# Edits to an antibody Fv against a methylated-DNA-[protein]-cysteine S-methyltransferase DNA binding domain-containing protein from a SAR202 cluster bacterium

Target sequence: MINCANKLPNTFEKIYAVVSSIPLGLVMTYSQVALYSGVTNPRLVGNALFKLNENNRNIPWQRVVNSRGRISDRSQEQMKNQKNLLESEGVCFDENDRIDLDIYGV

Starting Fv, numbered sequentially along each chain: VH: QVQLKESGPGLVAPSQSLSITCTVSGFSLTKSQDHWVRQPPGKGLEWLGIIANENVTEYDSALMSRLSISKDNSKSQVFLKMNSLQSTDTAMYYCASQMAIPGQRYGYWGQGTLVTVSA VL: DVLMTQTPLSLPVSLGDQASISCRSSQIPPFSDANNLLEWYLQKPGQSPKLLIYKASKRASGVPDRFSGSGSGTDFTLKISGVEAEDLGVYYCFQIFESTRTFGGGTQLEIK

This is the structural model for those sequences.
Amino acid sequence: MINCANKLPNTFEKIYAVVSSIPLGLVMTYSQVALYSGVTNPRLVGNALFKLNENNRNIPWQRVVNSRGRISDRSQEQMKNQKNLLESEGVCFDENDRIDLDIYGV
Amino acid sequence: QVQLKESGPGLVAPSQSLSITCTVSGFSLTKSQDHWVRQPPGKGLEWLGIIANENVTEYDSALMSRLSISKDNSKSQVFLKMNSLQSTDTAMYYCASQMAIPGQRYGYWGQGTLVTVSA
Amino acid sequence: DVLMTQTPLSLPVSLGDQASISCRSSQIPPFSDANNLLEWYLQKPGQSPKLLIYKASKRASGVPDRFSGSGSGTDFTLKISGVEAEDLGVYYCFQIFESTRTFGGGTQLEIK
């Protein structure tokens, strides 16, 4: 009964599993997370990560960035928070607020 | 110039605790990923753990119950603590820092400090 | 739980030869088709290890182009074209698996 709602993995659970596997100090793009989760639409990755911020466990959502190596547009507070978390993991941003995906990307 | 220098106790009795300090100069620890690695005499390298910031750590799963890694950015120091030492913990202990600037990645290692666990 | 097996354990060469060192993971990593989170290190006698290759094939700053890495998934290779005396020492692969990291057992490159 409760297990029926929580037992069946949904698309979000596949996404969370992939995001949880990103090593400390590295990042994935939304497209990479979608690919490895078996999800065709990277927008679902963003939706799943947004749901985490509401009431979920500590999944390393900060390690997901866009294909340009930038933090996705959201509130300035949220963007600064993600940047601070990534910098605390040793991820360096250049002068254009981009992450070098050749160095830090999975 | 980037330098890392490990300072440890040298000789330690079994069952005691190990504390090693890595002192860093030439870059800021606030943006580095710092590893501890050991090498038993005549053997290969063994990864112990990583710290990126004060509470952002990962440890080797077999050793995690005995290990603690911390760092103090204001003192430019990274710390390794290991409890319940045994003779098999005899090794050269290295700290290593990874840092990058756009387009380039650097890895720096200390010279290591030998810790011998013997009665 | 990941074992990284390096072969050969010892590789005698003549200066100027090509050397090839293999590293194999005991487990299929997450993202098996895209896994390239492998590094190569050289430890010269009496020295600390130094990074040569990251992400399977990318040379670290200052590393000569005679060093090249390849592979993905579970099988990785380091090649050294035209071995020089300064290349002698022990080579280690290092795999990043999610929250764990594991060194291979090492390959000693030595003169015949």
């Amino acid at each position: 009964m409760i297990n029926c709602a929580n037992k069946l993995p949904n698309t979000f659970e596949k996404i969370y599993a992939v995001v949880s596997s990103i090593p400390l100090g590295l990042v994935m793009t939304y497209s990479q997370v979608a690919l490895y989760s078996g999800v065709t639409n990277p927008r679902l990755v963003g939706n799943a990560l947004f749901k985490l911020n509401e009431n979920n466990r500590n999944i390393p959502w900060q390690r997901v960035v866009n294909s340009r190596g930038r933090i996705s547009d959201r509130s300035q507070e949220q963007m600064k928070n993600q940047k601070n978390l990534l910098e605390s993991e040793g991820v360096c941003f250049d002068e254009n607020d981009r992450i070098d995906l050749d160095i830090y990307g999975v | 110039q980037v330098q890392l220098k490990e300072s440890g106790p040298g000789l330690v009795a079994p069952s005691q605790s190990l504390s090693i300090t890595c002192t860093v100069s030439g870059f800021s620890l606030t943006k580095s990923q710092d590893h501890w690695v050991r090498q038993p005499p005549g053997k290969g390298l063994e990864w112990l753990g990583i710290i990126a910031n004060e509470n952002v750590t990962e440890y080797d799963s077999a050793l995690m119950s005995r290990l603690s890694i911390s760092k103090d950015n204001s003192k430019s120091q990274v710390f390794l603590k290991m409890n319940s030492l045994q003779s098999t913990d005899t090794a050269m202990y290295y700290c290593a820092s990874q840092m990058a600037i756009p387009g380039q990645r650097y890895g720096y290692w200390g010279q290591g400090t030998l810790v011998t666990v013997s009665a | 739980d990941v074992l990284m097996t390096q072969t050969p354990l010892s590789l005698p060469v003549s200066l100027g030869d090509q050397a090839s060192i293999s590293c194999r993971s005991s487990q299929i990593p997450p993202f098996s088709d895209a896994n390239n989170l492998l590094e190569w290190y050289l430890q010269k006698p009496g020295q600390s290890p130094k990074l040569l290759i990251y992400k399977a094939s990318k040379r670290a700053s200052g590393v000569p182009d005679r060093f090249s890495g390849s592979g993905s998934g579970t099988d990785f290779t380091l090649k050294i074209s035209g071995v020089e005396a300064e290349d002698l020492g022990v080579y280690y692969c290092f795999q990043i698996f999610e929250s764990t990291r594991t060194f291979g057992g090492g390959t000693q490159l030595e003169i015949k």

All structures and effects described here were predicted computationally, not measured, and real binding may differ.

## Light Lys55Trp

Light Lys55Trp was predicted to cause a large loss of binding. In CDR-L2, the lysine had hydrogen-bonded to the backbone of target Leu101, Asp102 and Gly105, whereas the candidate could not be placed reliably on the target. A rigid indole probably could not replace a flexible amine serving several carbonyls.

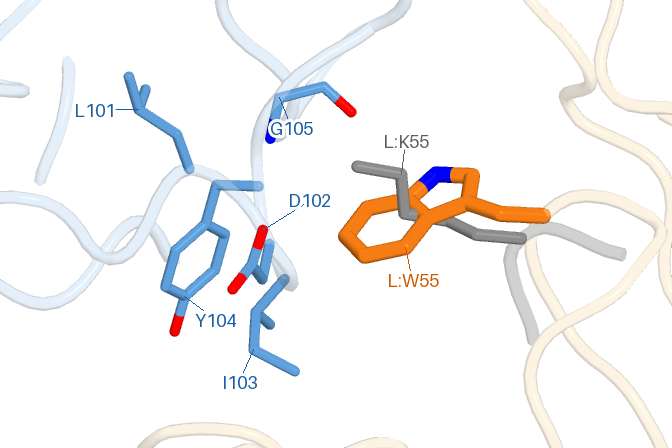
Light Lys55Trp beside target Leu101 to Gly105, with the old side chain gray, the new one orange and the target blue. Dashes in these pictures mark polar contacts in a single prediction; only those that persist from model to model count as bonds in the text.

## Heavy Gln33Tyr + light Phe31Leu + light Ala34Gly

Upon these edits, the modelled complex formed far less readily. Heavy Tyr33 in CDR-H1 traded a hydrogen bond to the backbone of target Glu89 for one to Gly25. In CDR-L1, light Leu31 kept target Met28 and Val106 but lost Val18 and Tyr36, while light Gly34 gave up a marginal contact. The salt bridge from heavy Lys31 to target Glu87 also disappeared. Reduced hydrophobic coverage may have contributed, but no edit was isolated.

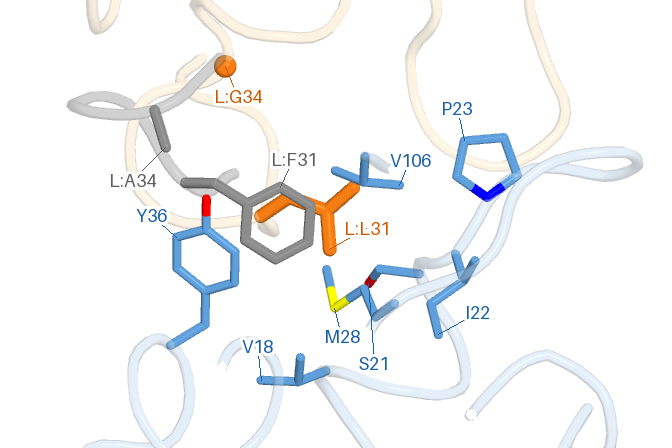
Light Phe31Leu + Ala34Gly with target Val18, Met28, Tyr36 and Val106.

## Heavy Ala52Ser + light Asn36Tyr

Grafting this pair onto the baseline greatly loosened its predicted grip. Heavy Ser52 in CDR-H2 stayed against target Glu89, and it and its neighbours gained hydrogen bonds to the target backbone. However, the heavy Lys31 salt bridge and the contact of heavy Arg105 with target Ile103 were lost, and light Tyr36 found no lasting partner. The added hydrogen bonds evidently did not compensate.

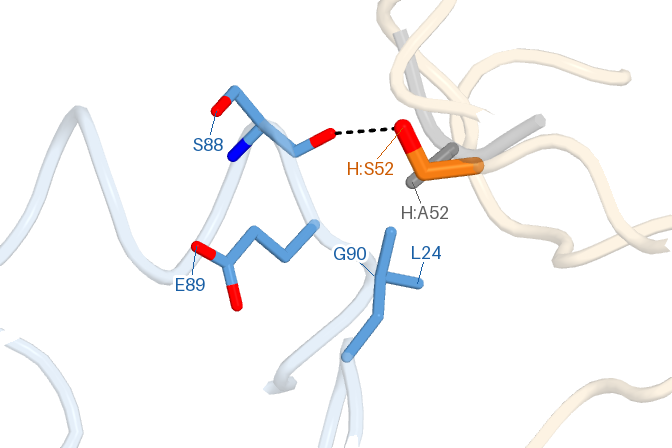
Heavy Ala52Ser with target Leu24, Ser88, Glu89 and Gly90.

## Light Leu37Ile

Introducing light Leu37Ile left predicted affinity about unchanged, and the leucine was retained. This CDR-L1 residue had rested against target Pro23, Leu26 and Val106, while isoleucine reached only Val106. Similar size and hydrophobicity apparently sufficed.

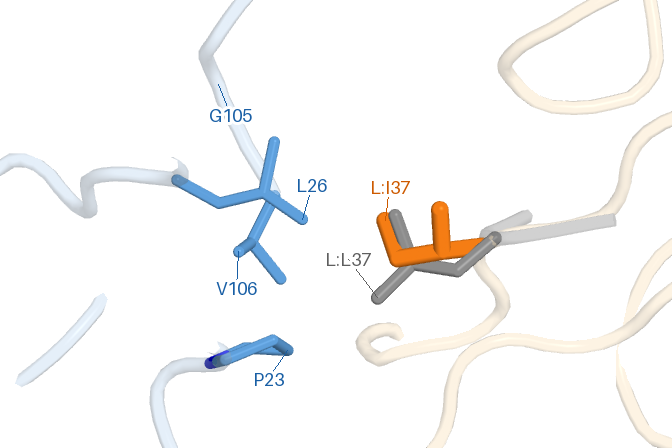
Light Leu37Ile with target Pro23, Leu26 and Val106.

## Light Lys55His

Light Lys55His, when placed in the baseline, shifted computed binding unfavorably. Histidine hydrogen-bonded to the backbone of target Asp102 and Ile103 but lost the bonds to Leu101 and Gly105. Together with the tryptophan result, this suggested that these carbonyls at the end of a target helix favored lysine's reach and positive charge.

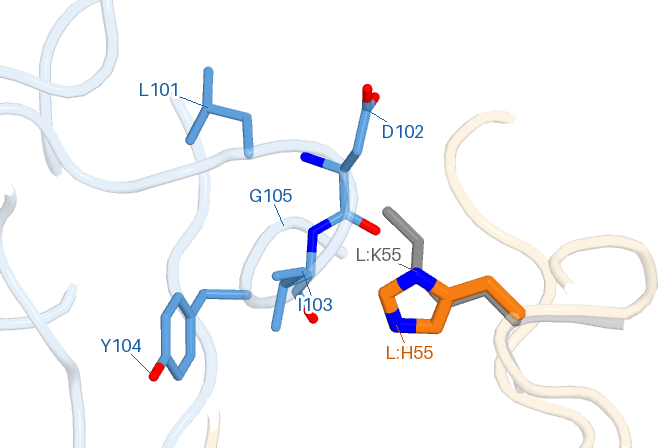
Light Lys55His beside target Leu101 to Gly105.

## Heavy Ser32Asn + light Phe31Tyr + light Leu37Phe

Carrying these edits, the candidate was predicted to be a weaker binder than the baseline. Heavy Asn32 remained peripheral. Light Tyr31 contacted target Ser21 and Tyr36 but left Val18, Met28 and Val106, and light Phe37 exchanged target Pro23 for Gly105. The added hydroxyl or the extra bulk may have displaced CDR-L1 from its nonpolar patch.

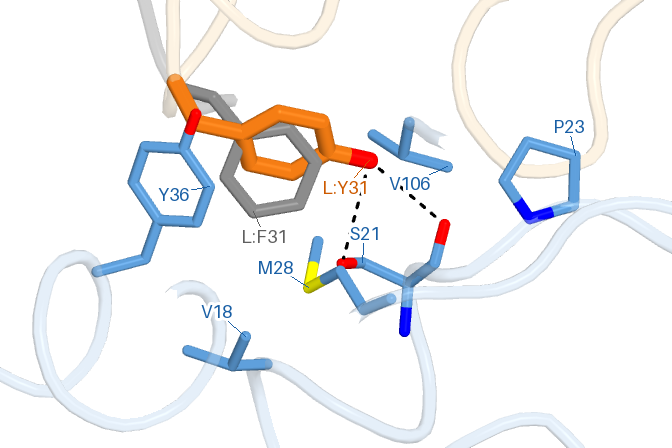
Light Phe31Tyr with target Val18, Ser21, Met28, Tyr36 and Val106.

## Heavy Ala52Arg + heavy Glu58Leu

These CDR-H2 edits were expected to cost much of the binding. Heavy Ala52 had lain against target Glu89 and heavy Glu58 against target Leu24, but the candidate gave no dependable binding geometry. Arginine may have been too large for the alanine's space, although the leucine could also have been responsible.

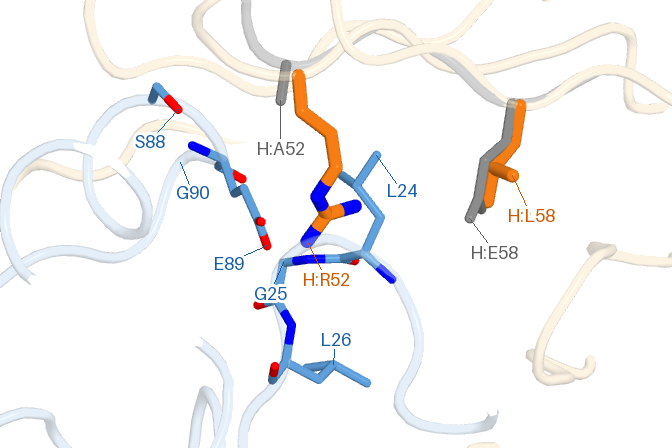
Heavy Ala52Arg + Glu58Leu laid onto the baseline pose, with target Leu24, Ser88 and Glu89.

## Heavy Ser32Asn + light Glu98His

With this pair, the modelled complex formed about as readily, and neither edit was kept. Heavy Asn32 only grazed target Ser88 and Gly90, while light His98 in CDR-L3 lost the glutamate's contact with target Ser21. That contact seemed dispensable. The tolerance of heavy Asn32 also pointed to the light-chain edits as the likelier cause of the loss when it accompanied light Phe31Tyr + Leu37Phe.

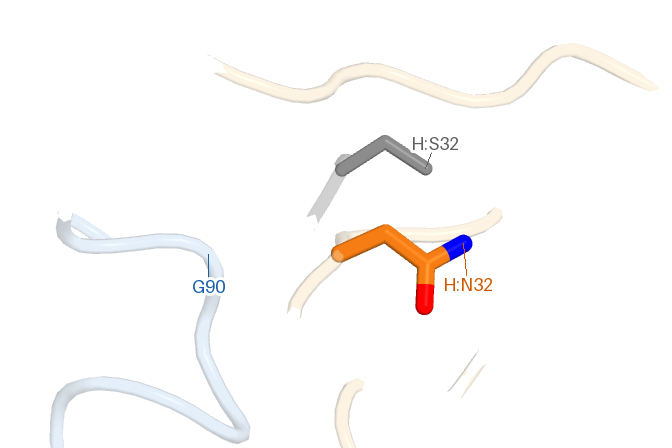
Heavy Ser32Asn beside target Gly90.

## Light Tyr54Asp + light Lys58Phe

Adding these edits to the baseline loosened its computed grip. Light Tyr54, a framework residue, had brushed target Asp102 and Ile103, and light Lys58 in CDR-L2 had lain against Asp102. Neither replacement held a contact. Light Lys55 also lost its bond to target Leu101, and heavy Lys31 its salt bridge. Making this region more negative probably suited the nearby target aspartate poorly.

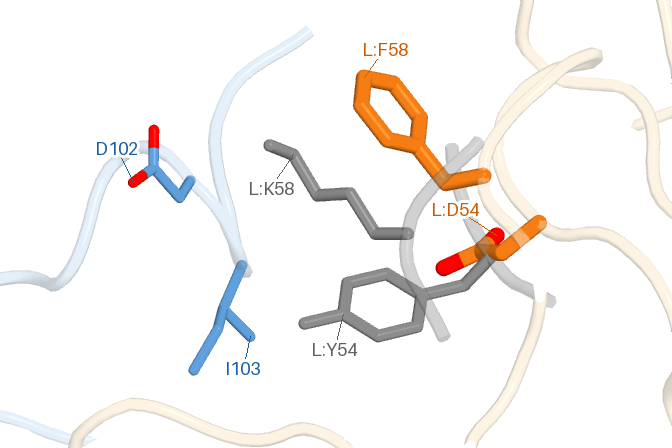
Light Tyr54Asp + Lys58Phe with target Asp102 and Ile103.

## Heavy Glu54Asn + light Asp33Asn

Introducing this pair increased predicted affinity, and the candidate became the baseline. Neither position, in CDR-H2 and CDR-L1 respectively, touched the target consistently before or after, so contacts did not explain the gain. Removing two negative charges may have eased repulsion from a site bearing target Glu87, Glu89, Asp100 and Asp102.

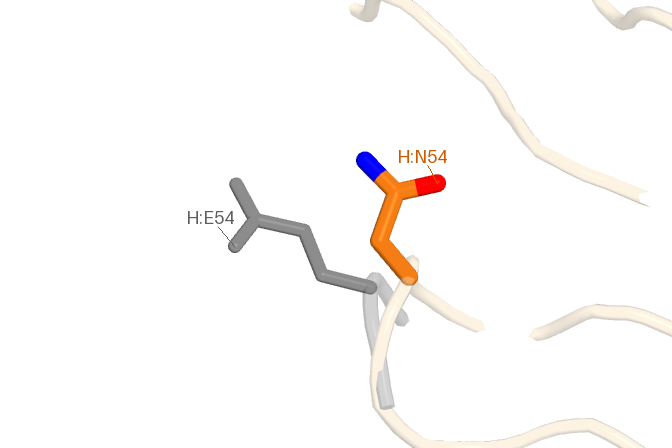
Heavy Glu54Asn, with no target residue close enough to be drawn.

## Heavy Gln33Leu

Heavy Gln33Leu shifted modelled binding favorably and was carried forward. Glutamine's hydrogen bond to the backbone of target Glu89 gave way to leucine packing against Leu24 and Glu89. Heavy Ala52 now also reached target Leu24, and heavy Asn54 hydrogen-bonded to target Ser88. A compact hydrophobic cluster around Leu24 appeared to be worth more than the original polar bond.

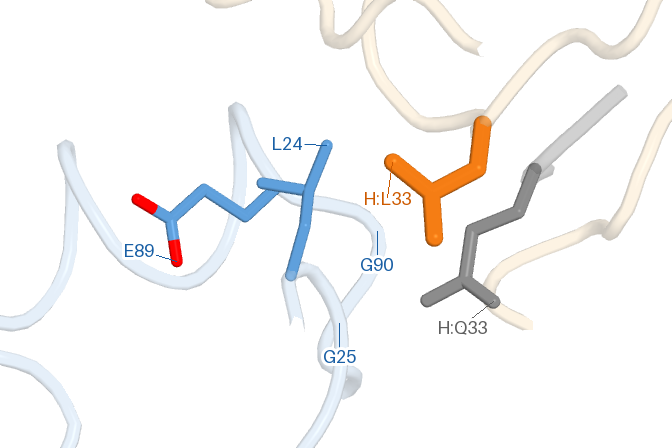
Heavy Gln33Leu with target Leu24, Gly25, Glu89 and Gly90.

## Heavy Leu29Ser + heavy Lys31Ser + light Glu98Gly

Carrying these edits, the candidate was predicted to bind more strongly, and it became the baseline. By this stage heavy Lys31 had only skimmed target Glu87 and Gly90, and its replacement by serine supplied a hydrogen bond to the Glu87 backbone. Heavy position 29 remained out of contact, and light Gly98 largely withdrew from target Ser21. The new bond and the removal of another acid were plausible but inseparable contributions.

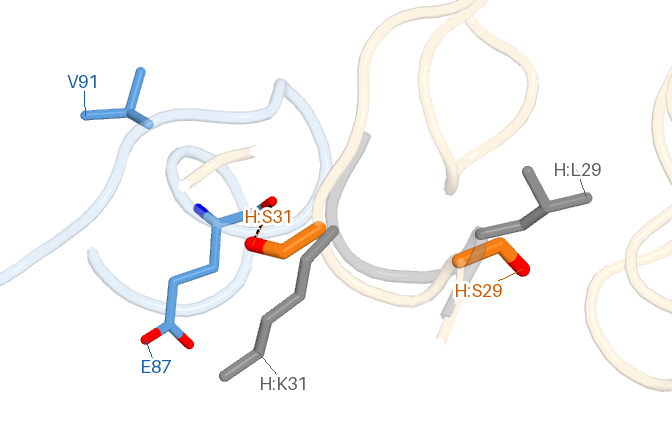
Heavy Lys31Ser + Leu29Ser with target Glu87 and Val91.

## Heavy Ser32Leu + heavy Ala52Gly + light Ile96Phe

The predicted result of these edits was a loss of binding. Heavy Leu32 packed against target Gly90, and light Phe96 in CDR-L3 added target Leu26 to its Pro23 contact. However, heavy Gly52 scarcely reached target Leu24 and lost Glu89. The heavy Ser31 hydrogen bond disappeared, as did CDR-H3 contacts with target Gly90 and Cys92. These losses may have outweighed the new packing.

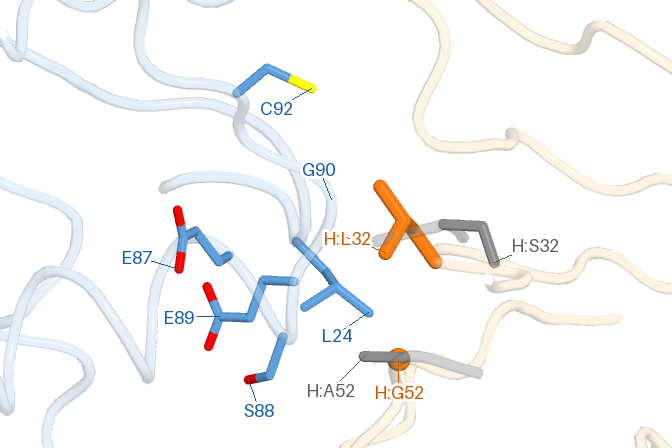
Heavy Ser32Leu + Ala52Gly with target Leu24, Glu87, Glu89, Gly90 and Cys92.

## Heavy Leu33Tyr + heavy Arg105Lys

Upon these edits, the computed complex formed far less readily. Heavy Tyr33 kept target Leu24 but lost Glu89, while heavy Lys105 in CDR-H3 settled against target Ile103. Heavy Ser31 moved its bond from target Glu87 to Val91, and heavy Ala100 left target Gly90 and Cys92. Both candidates with heavy Tyr33 fared much worse, suggesting that the ring was too bulky, though it was never tested alone.

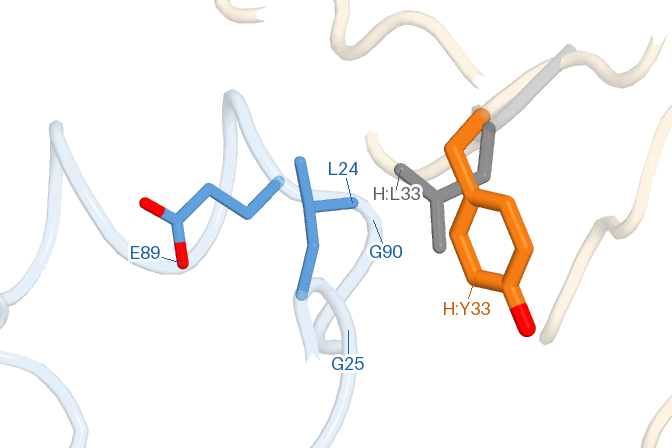
Heavy Leu33Tyr with target Leu24, Gly25, Glu89 and Gly90.

## Light Leu37Arg

Grafting light Leu37Arg onto the baseline loosened its predicted grip. Arginine gained hydrogen bonds to the backbone of target Ile103 and Gly105 but lost Pro23, and light Phe31 came away from target Met28 and Val106. Because isoleucine had shed the Pro23 contact harmlessly, disturbance of the neighbouring phenylalanine by a long, charged side chain was the likelier explanation.

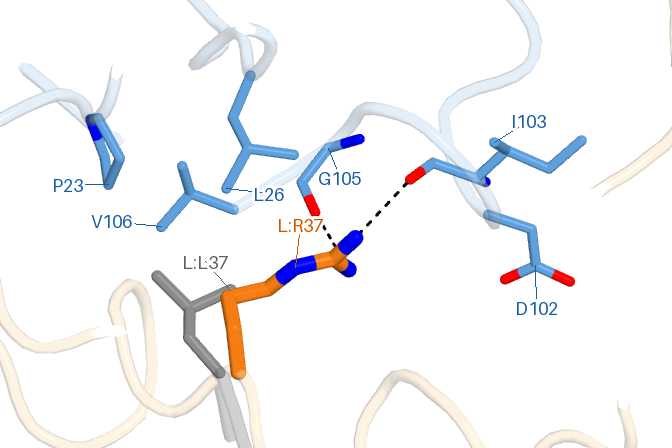
Light Leu37Arg with target Pro23, Leu26, Ile103, Gly105 and Val106.

## Final design and preferences of the target

The best design combined heavy Leu29Ser + Lys31Ser + Gln33Leu + Glu54Asn with light Asp33Asn + Glu98Gly. It was predicted to bind far better than the starting Fv, with a confidently modelled interface.

Final sequence: VH: QVQLKESGPGLVAPSQSLSITCTVSGFSSTSSLDHWVRQPPGKGLEWLGIIANNNVTEYDSALMSRLSISKDNSKSQVFLKMNSLQSTDTAMYYCASQMAIPGQRYGYWGQGTLVTVSA VL: DVLMTQTPLSLPVSLGDQASISCRSSQIPPFSNANNLLEWYLQKPGQSPKLLIYKASKRASGVPDRFSGSGSGTDFTLKISGVEAEDLGVYYCFQIFGSTRTFGGGTQLEIK

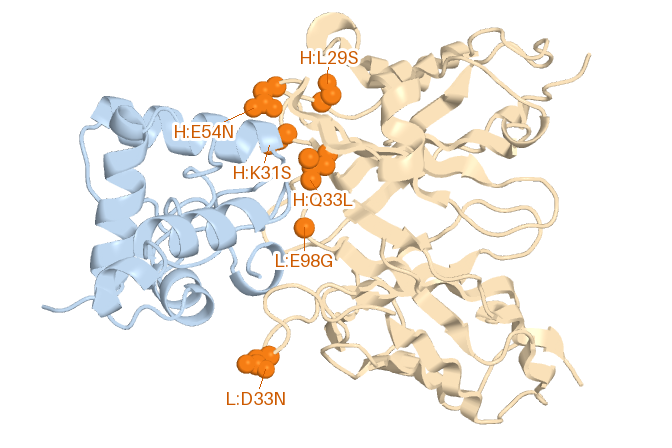
The final complex, with the target pale blue, the binder pale orange and side chains differing from the start as orange spheres.

On the light chain, the predictions favored Lys55 for the backbone of target Leu101, Asp102 and Gly105, supported by light Tyr54 and Lys58. They also favored a medium aliphatic residue at light 37 beside target Val106 and, less certainly, phenylalanine at light 31 over target Met28, Tyr36 and Val106.

On the heavy chain, they favored Leu33 against target Leu24 and Glu89, with Ala52 alongside, where every replacement belonged to a poorer candidate. Small polar residues, heavy Ser31 and Asn54, suited target Glu87 and Ser88, while heavy Ala100 and Pro102 covered target Cys92.

The predictions disfavored rings at light 55, arginine at light 37 and, more tentatively, tyrosine at heavy 33 and acidic residues around the interface. New hydrogen bonds did not pay when established contacts were lost with them.